# Fitting a minibinder to a bacterial DUF7689 domain

A tryptophan on a surface loop distinguishes this site on a bacterial DUF7689 domain-containing protein. Around it lie a phenylalanine, glycines and charged side chains, facing a helical minibinder of 85 residues.

Target sequence: MIELMTAFPGLQNSIFEIKSPTDKKYNCIAWAAEDTNNFWWPERGCYWPRESPRIVTLDAFIAAFETLGFTTCENELYEEGFVKIAIFVKDDGSPTHAARQLPNGRWTSKCGRYKDIEHDLNALCGPKPAYGNIACYMRKPA

Starting binder sequence: HFTEEKKEEMKRAAAAVLILLFEIAPGDPTDRDIVDFLQLRFMEAVRRGDDEDMAESLLALIDLAGKRGIPEAEEFLEFHRRVTQ

Backbone model:
Amino acid sequence: MIELMTAFPGLQNSIFEIKSPTDKKYNCIAWAAEDTNNFWWPERGCYWPRESPRIVTLDAFIAAFETLGFTTCENELYEEGFVKIAIFVKDDGSPTHAARQLPNGRWTSKCGRYKDIEHDLNALCGPKPAYGNIACYMRKPA
Amino acid sequence: HFTEEKKEEMKRAAAAVLILLFEIAPGDPTDRDIVDFLQLRFMEAVRRGDDEDMAESLLALIDLAGKRGIPEAEEFLEFHRRVTQ
């Protein structure tokens, strides 16, 4: 709990819940893809869809989620019948994080090796240490 | 598939590569997560006696080191090629 708030200070002022045990076998990208069996990243030794380029760019991450049926959408607002994700980027445009929207309209993501958490979308945005800001939203039929 | 001597050499190489990777990515949570995962994959391969996955995960660590500009990566790659042929 304290270690998580030290790493992500925005959680100190937000409502959140720890939803799963700490695990290094999967990451935030995998969690957003609903895959706790693989570590998703475009590096050798990690899982990455064959149809997406193995390069750390927003377009490649969008392509990876497109293999799961996601398409880009305009906003974070809950839409019944859809699952939404948000992709975060640093100032240089490099992807850093992804979060998935829950049926209750709140968001969930895995913060590094820490547990999966349920949080407000803005709780992970901020100056430091931060994943940067949200670059896009995507949705697929639930 | 590998002799005990080769396995011990791969463990020492993995430890050396991990030390170098942790020195260059101490504050980047994305790089730290990748290194932690590859370390875990290597350690689990060793524990299970999965020689192929041990070699593949070591190669992934060496490849990452090279992409991050660690000059020693070339020596580790030559070593890896030697012990896996």

Every structure and effect here comes from computer modelling, and none is measured. Each variant is built from, and compared with, the best design so far. Substitutions are always in the binder.

## The charged rim and the aromatic patch

What follows from changing Asp33 to Gln, Asp63 to Glu, Leu64 to Tyr and Arg68 to Met? Asp33 rests on target Phe39 and Gly112, and Asp63 on target Arg44. Target Glu43 lies near the like-charged Asp63, grazes Leu64 and forms a salt bridge with Arg68.

Prediction: Predicted affinity decreases. Gln33 keeps its partners, Glu63 bridges to Arg44 and Tyr64 packs on Glu43, but Met68 loses contact. The lost Arg68 bridge may outweigh these gains.

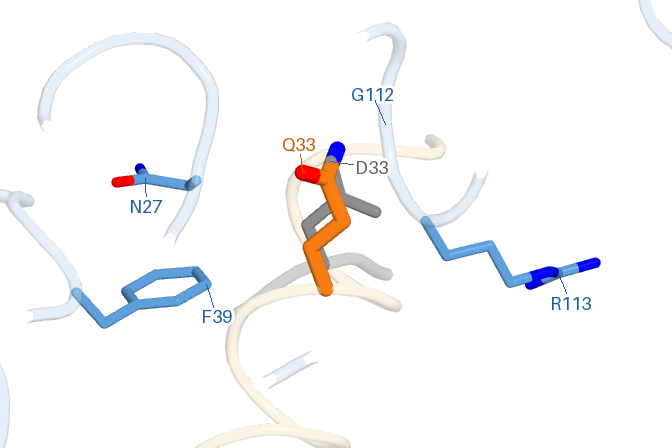
Asp33 to Gln near target Phe39 and Gly112, with the old side chain gray, the new one orange and target residues blue. Throughout, dashed lines are the polar contacts of just the one model drawn; the text goes by what most predictions agree on, which may be fewer bonds.

How does the starting design take Leu38 to Arg, Asp63 to Asn and Arg68 to Lys? Leu38 packs on target Gly45, while the other two face target Arg44 and Glu43.

Prediction: The result is a decrease in predicted affinity. The binder shifts, and Arg38 hydrogen-bonds to the Arg44 backbone, but binder residues 59, 60 and 63 leave that arginine. Lys68 ends up near target Lys90, so repulsion may add to the lost packing.

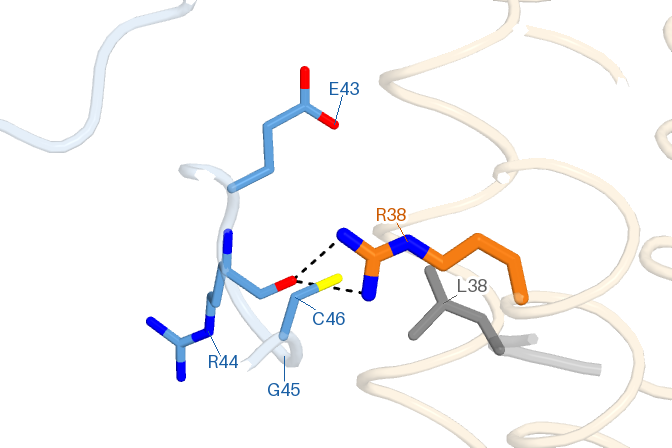
Leu38 to Arg beside target Arg44 and Gly45.

What about Ile34 to Thr, Phe37 to Trp, Leu38 to His and Arg41 to Ser, all in helix 2? Ile34 touches target Phe39 and Trp41, and Phe37 touches target Lys25, Phe39 and Cys46. Leu38 covers target Gly45, whose backbone hydrogen-bonds with Arg41.

Prediction: Predicted affinity decreases sharply, and no reliable binding pose emerges. The substitutions probably disrupt a close nonpolar fit and its neighbouring hydrogen bond, though their effects cannot be separated.

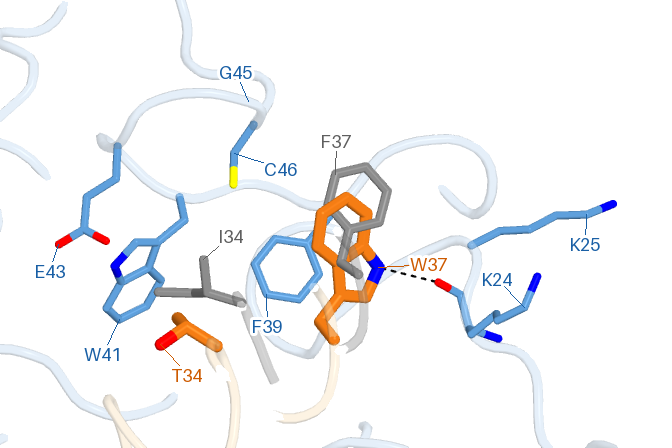
Phe37 to Trp and Ile34 to Thr near target Phe39, Trp41 and Cys46.

What is the effect of Asp36 to Arg with Leu38 to Val? Asp36 lies against target Lys24, and Leu38 against target Gly45.

Prediction: There is a large decrease in predicted affinity, with the binder's placement uncertain. Arginine may be repelled by target Lys24 and Arg113, and valine is shorter than leucine and less suited to a helix.

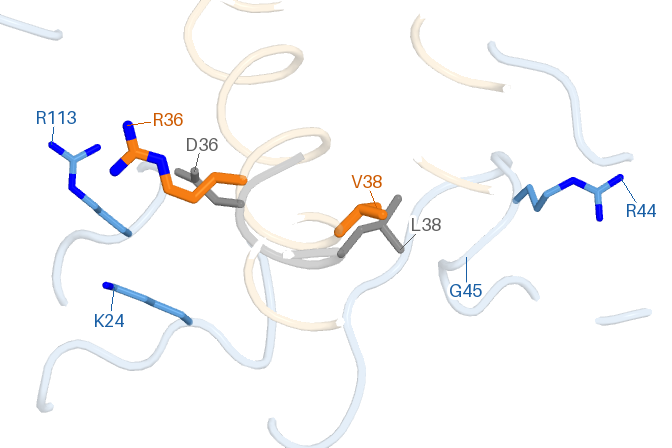
Asp36 to Arg and Leu38 to Val near target Lys24, Gly45 and Arg113.

How do Ala60 to Gly and Arg68 to Lys fare? In helix 3, Ala60 packs on target Arg44 and Arg68 pairs with target Glu43.

Prediction: Predicted affinity decreases, and the pose moves. Gly60 only brushes the target, and Lys68 finds no lasting partner despite keeping the charge. Arginine's reach and alanine's methyl group may both matter, since a new bridge from binder Asp28 to target Lys90 does not compensate.

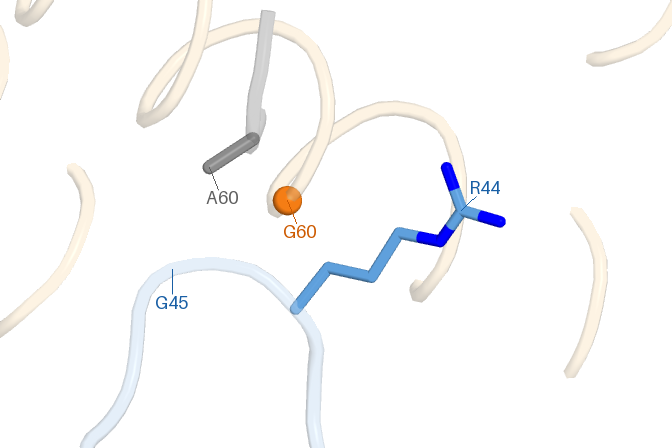
Ala60 to Gly beside target Arg44 and Gly45.

## The flank and the middle of helix 2

What comes of Met43 to Gln in helix 2 and Met54 to Ile in helix 3? Neither methionine touches the target consistently.

Prediction: Predicted affinity increases, and this becomes the best design so far. In a shifted pose, Gln43 packs on target Phe16, while Ile54 stays out of contact. Either the added contact or a change within the binder could be responsible.

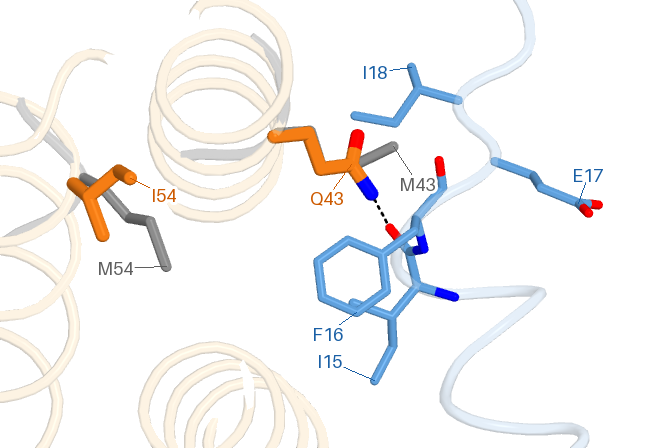
Met43 to Gln and Met54 to Ile, with target Ile15 and Phe16 and the old binder overlaid on the new pose.

What happens with Thr30 to Val, Phe37 to Leu and Arg41 to Tyr? Thr30 meets target Trp41, Phe37 meets target Phe39 and Cys46, and Arg41 bonds to the target's Gly45 backbone.

Prediction: A steep decrease in predicted affinity leaves no dependable pose. Leucine lacks phenylalanine's flat ring, and tyrosine may be unable to reproduce arginine's hydrogen bond.

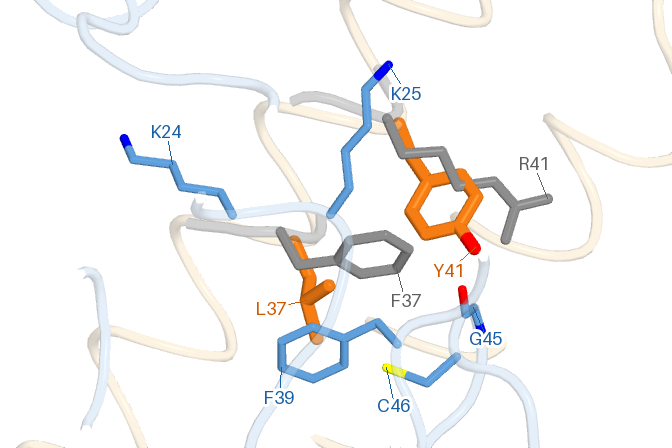
Phe37 to Leu and Arg41 to Tyr, overlaid on the earlier pose near target Phe39 and Gly45.

What if Phe37 to Leu comes with Glu44 to Ile, Leu59 to Phe and Leu64 to Phe? Phe37 sits on target Phe39 and Cys46, and Glu44 bridges to target Lys25. Leu59 packs on target Arg44, and Leu64 grazes target Glu43.

Prediction: Predicted affinity decreases greatly, and the docking is unresolved. Leu37 is shared with the previous variant, which makes it a suspect, but the removed charge pair and bulkier helix 3 may contribute.

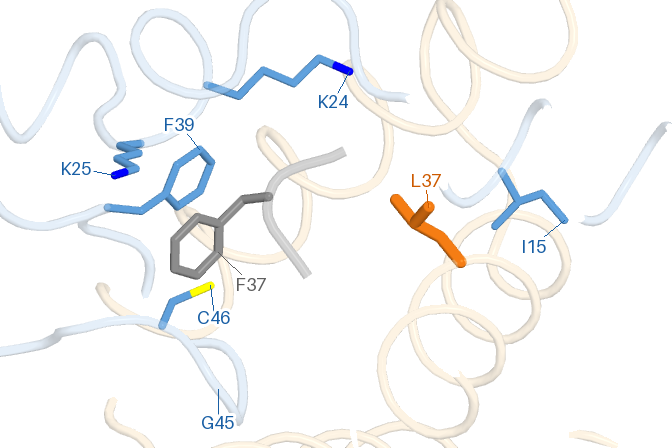
Phe37 to Leu, overlaid on the earlier pose near target Lys25, Phe39 and Cys46.

What results from Leu18 to Ile, Phe37 to Ala, Ala60 to Arg and Phe76 to Met? Leu18 and Phe76 make no regular target contact. Phe37 lies on target Phe39 and Cys46, and Ala60 on target Arg44.

Prediction: The decrease in predicted affinity is large, and no convincing complex forms. Ala37 probably leaves a gap, while Arg60 would bring bulk and positive charge against another arginine.

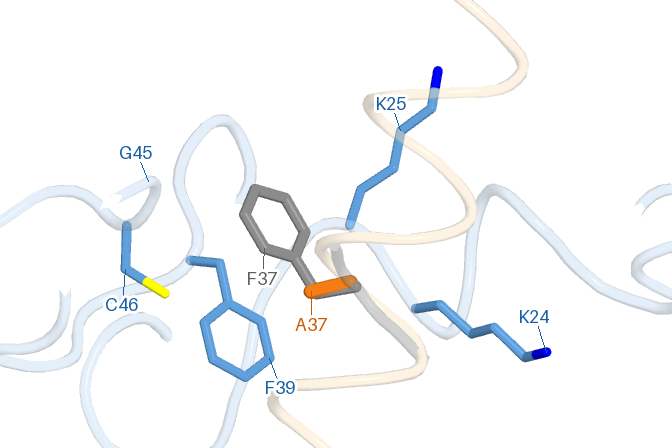
Phe37 to Ala, overlaid on the earlier pose near target Phe39 and Cys46.

## Polar contacts along the target's loops

How does the design respond to Asp36 to Gln and Glu56 to Tyr? Asp36 now lightly touches target Lys24 and Arg113, and Glu56 bridges to target Arg44.

Prediction: Predicted affinity decreases. The binder moves, Gln36 loses contact, and Tyr56 packs on Arg44 and Gly45, hydrogen-bonding to the latter's backbone. Although binder Asp63 now bridges to Arg44, removing acidic groups near basic target residues may cost more.

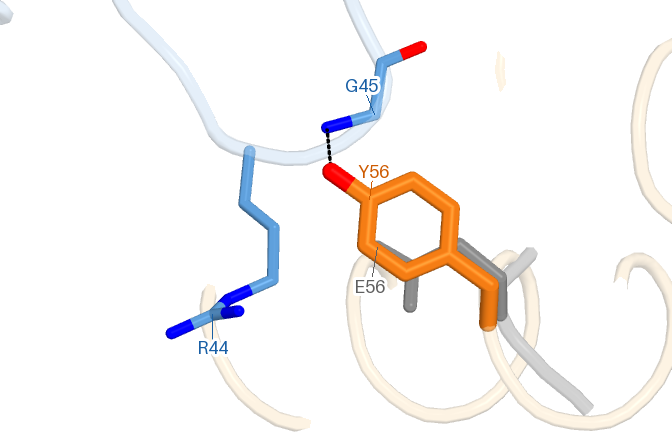
Glu56 to Tyr beside target Arg44 and Gly45.

Where do Asp36 to Asn and Arg41 to Met lead? Asp36 grazes target Lys24 and Arg113, and Arg41 hydrogen-bonds to target Gly45.

Prediction: They bring a marked decrease in predicted affinity, without a trustworthy pose. Both roughly preserve shape, which suggests that chemistry matters here: asparagine has no charge, and methionine's side chain cannot donate a hydrogen bond.

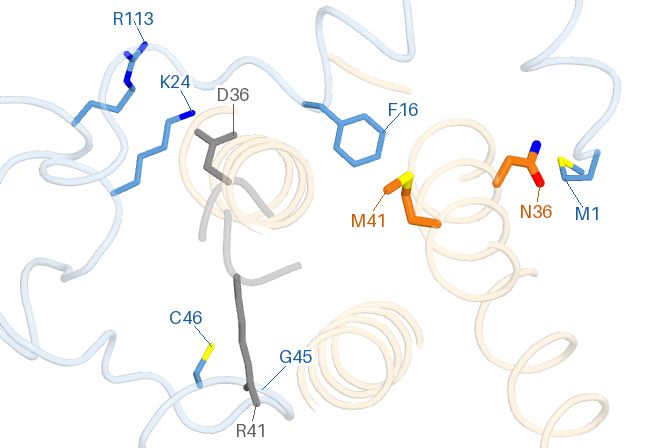
Asp36 to Asn and Arg41 to Met, overlaid on the earlier pose near target Lys24, Gly45 and Arg113.

## Helix 2 and its supporting structure

What do Glu23 to Arg, Pro26 to Lys and Pro29 to Met do? Glu23 in helix 1 and Pro26 in the following loop have no steady target partner. Pro29, early in helix 2, packs on target Tyr131.

Prediction: Predicted affinity increases, making this the best design so far. The pose shifts and Met29 packs on target Phe8, while Arg23 and Lys26 remain unengaged. Flexible methionine may suit this aromatic edge, though an altered loop could also explain the gain.

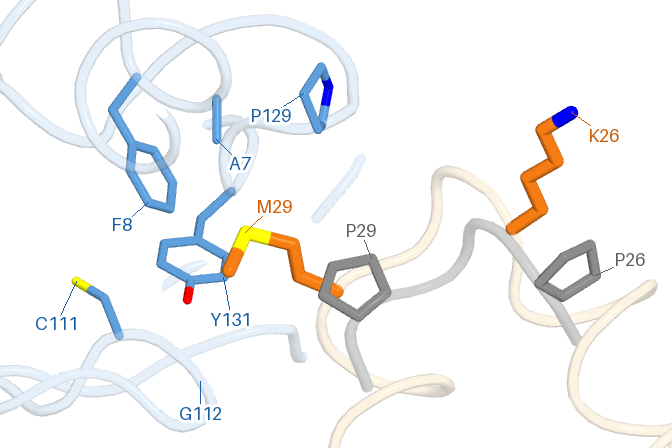
Pro29 to Met and Pro26 to Lys, with target Phe8 and Tyr131.

What is expected of Asp31 to Thr, Asp50 to Asn and Asp53 to Glu? They lie in helix 2, the next loop and helix 3, none in steady contact with the target.

Prediction: Predicted affinity is essentially unchanged, so the substitutions are not adopted. The new residues also make no steady contact. Elsewhere, binder Arg41 adds packing on target Gly45, and target Glu43 loses both its bridge to binder Lys67 and its like-charged neighbour, binder Asp63. These changes may cancel.

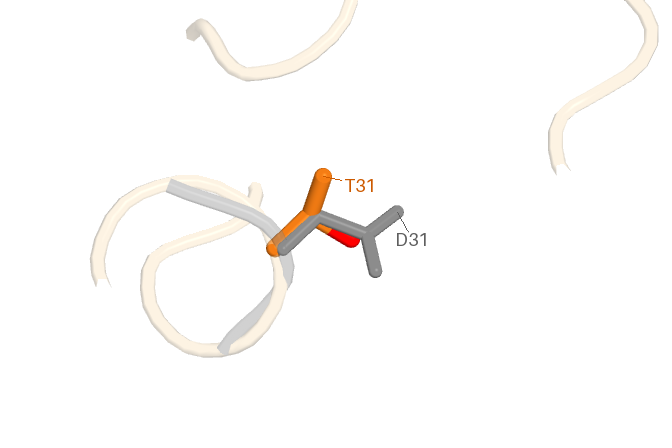
Asp31 to Thr, with no target residue close enough to draw.

How do Phe37 to Ile and Glu56 to Pro affect the complex? Phe37 packs on target Lys25, Phe39 and Cys46, and Glu56 pairs with target Arg44.

Prediction: Predicted affinity decreases drastically, and the binder cannot be placed with confidence. Branched isoleucine probably fits the ring's space poorly, and proline may distort helix 3.

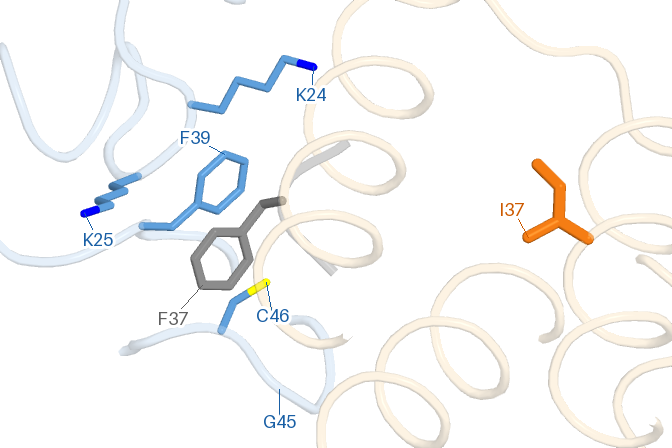
Phe37 to Ile, overlaid on the earlier pose near target Lys25, Phe39 and Cys46.

What if Ile24 to Leu, in helix 1, joins Asp31 to Thr, Asp50 to Asn and Asp53 to Glu? None of the original residues holds a target contact.

Prediction: An increase in predicted affinity makes this the best design so far. The other three were neutral together, so Leu24 makes the difference in this combination, perhaps through packing within the binder. None of the four engages the target. Binder Thr30 and Arg41 gain packing on target Thr96 and Gly45, respectively, while the bridges from binder Glu56 and Lys67 disappear.

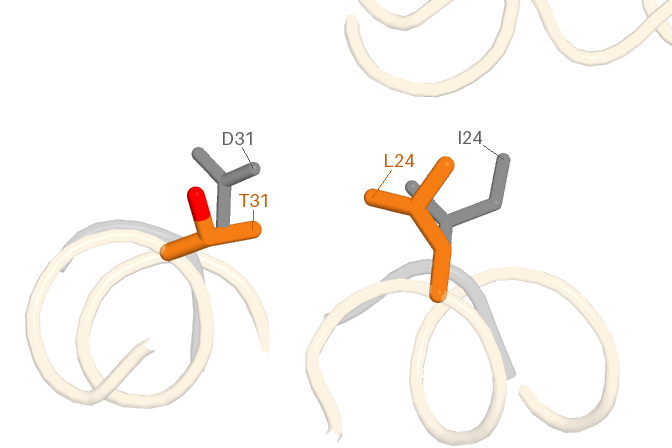
Ile24 to Leu and Asp31 to Thr, with no target residue close enough to draw.

## The contact faces of helices 2 and 3

What follows Arg32 to Phe, Ile34 to Pro, Phe37 to His and Leu64 to Phe? Arg32 is near the like-charged target Arg113, and Leu64 grazes target Glu43. Ile34 packs on target Phe39 and Trp41, and Phe37 on target Lys25, Phe39 and Cys46.

Prediction: Predicted affinity decreases steeply. Phe32 packs on Arg113, Phe64 packs on Glu43, and Pro34 keeps its partners. His37 bonds to the Gly45 backbone but gives up Lys25 and Cys46, and binder Thr30 loses its hydrogen bond to target Thr96. A smaller, polar ring and a mid-helix proline probably unsettle helix 2.

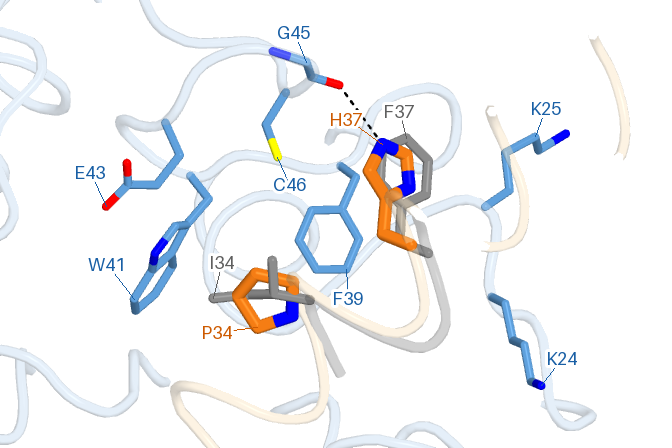
Phe37 to His and Ile34 to Pro near target Phe39, Trp41 and Gly45.

What is the outcome of Leu40 to Val and Asp63 to Lys? Leu40 packs on target Lys25, and Asp63 on target Arg44.

Prediction: The pair decreases predicted affinity. Val40 meets target Lys24 instead, and Lys63 stays against Arg44, which regains its bridge to binder Glu56. Shorter reach at position 40 or repulsion at position 63 may be the cause.

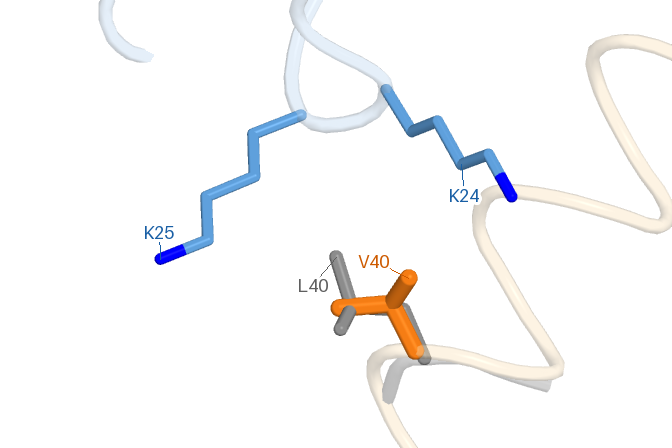
Leu40 to Val beside target Lys24 and Lys25.

## What the target wants

The best design overall is the Leu24 variant, which also carries Arg23, Lys26, Met29, Thr31, Gln43, Asn50, Glu53 and Ile54. Its modelled interface is confident, and its predicted affinity is far above that of the start.

Final binder sequence: HFTEEKKEEMKRAAAAVLILLFRLAKGDMTTRDIVDFLQLRFQEAVRRGNDEEIAESLLALIDLAGKRGIPEAEEFLEFHRRVTQ

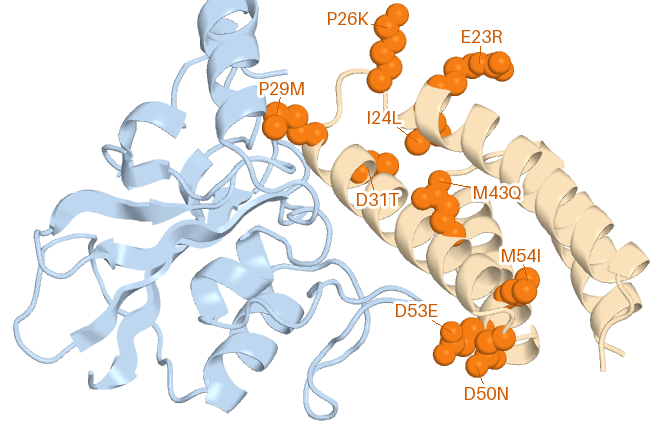
The final complex, with the target pale blue, the binder pale orange and side chains that differ from the start as orange spheres.

The predictions favor keeping the central contacts and refining their surroundings, although grouped substitutions leave most individual effects uncertain. In helix 2, they favor nonpolar Ile34 and Phe37 against the target's Phe39 region, with Leu38 on target Gly45 and Leu40 on target Lys25. Every variant replacing Phe37 shows a large predicted loss. Binder Thr30 and Arg41 hydrogen-bond to the backbones of target Thr96 and Gly45, and acidic Asp36 pairs with target Arg113. At the edge, binder Met29 ends up on target Tyr131.

In helix 3, the predictions favor Leu59, a small Ala60 and Asp63 around target Arg44, with Arg68 reaching target Glu43. They argue against replacing Phe37 or Arg41, removing the charge of Asp36, putting proline within the contact helices, and adding positive charge beside the target's lysines and arginines.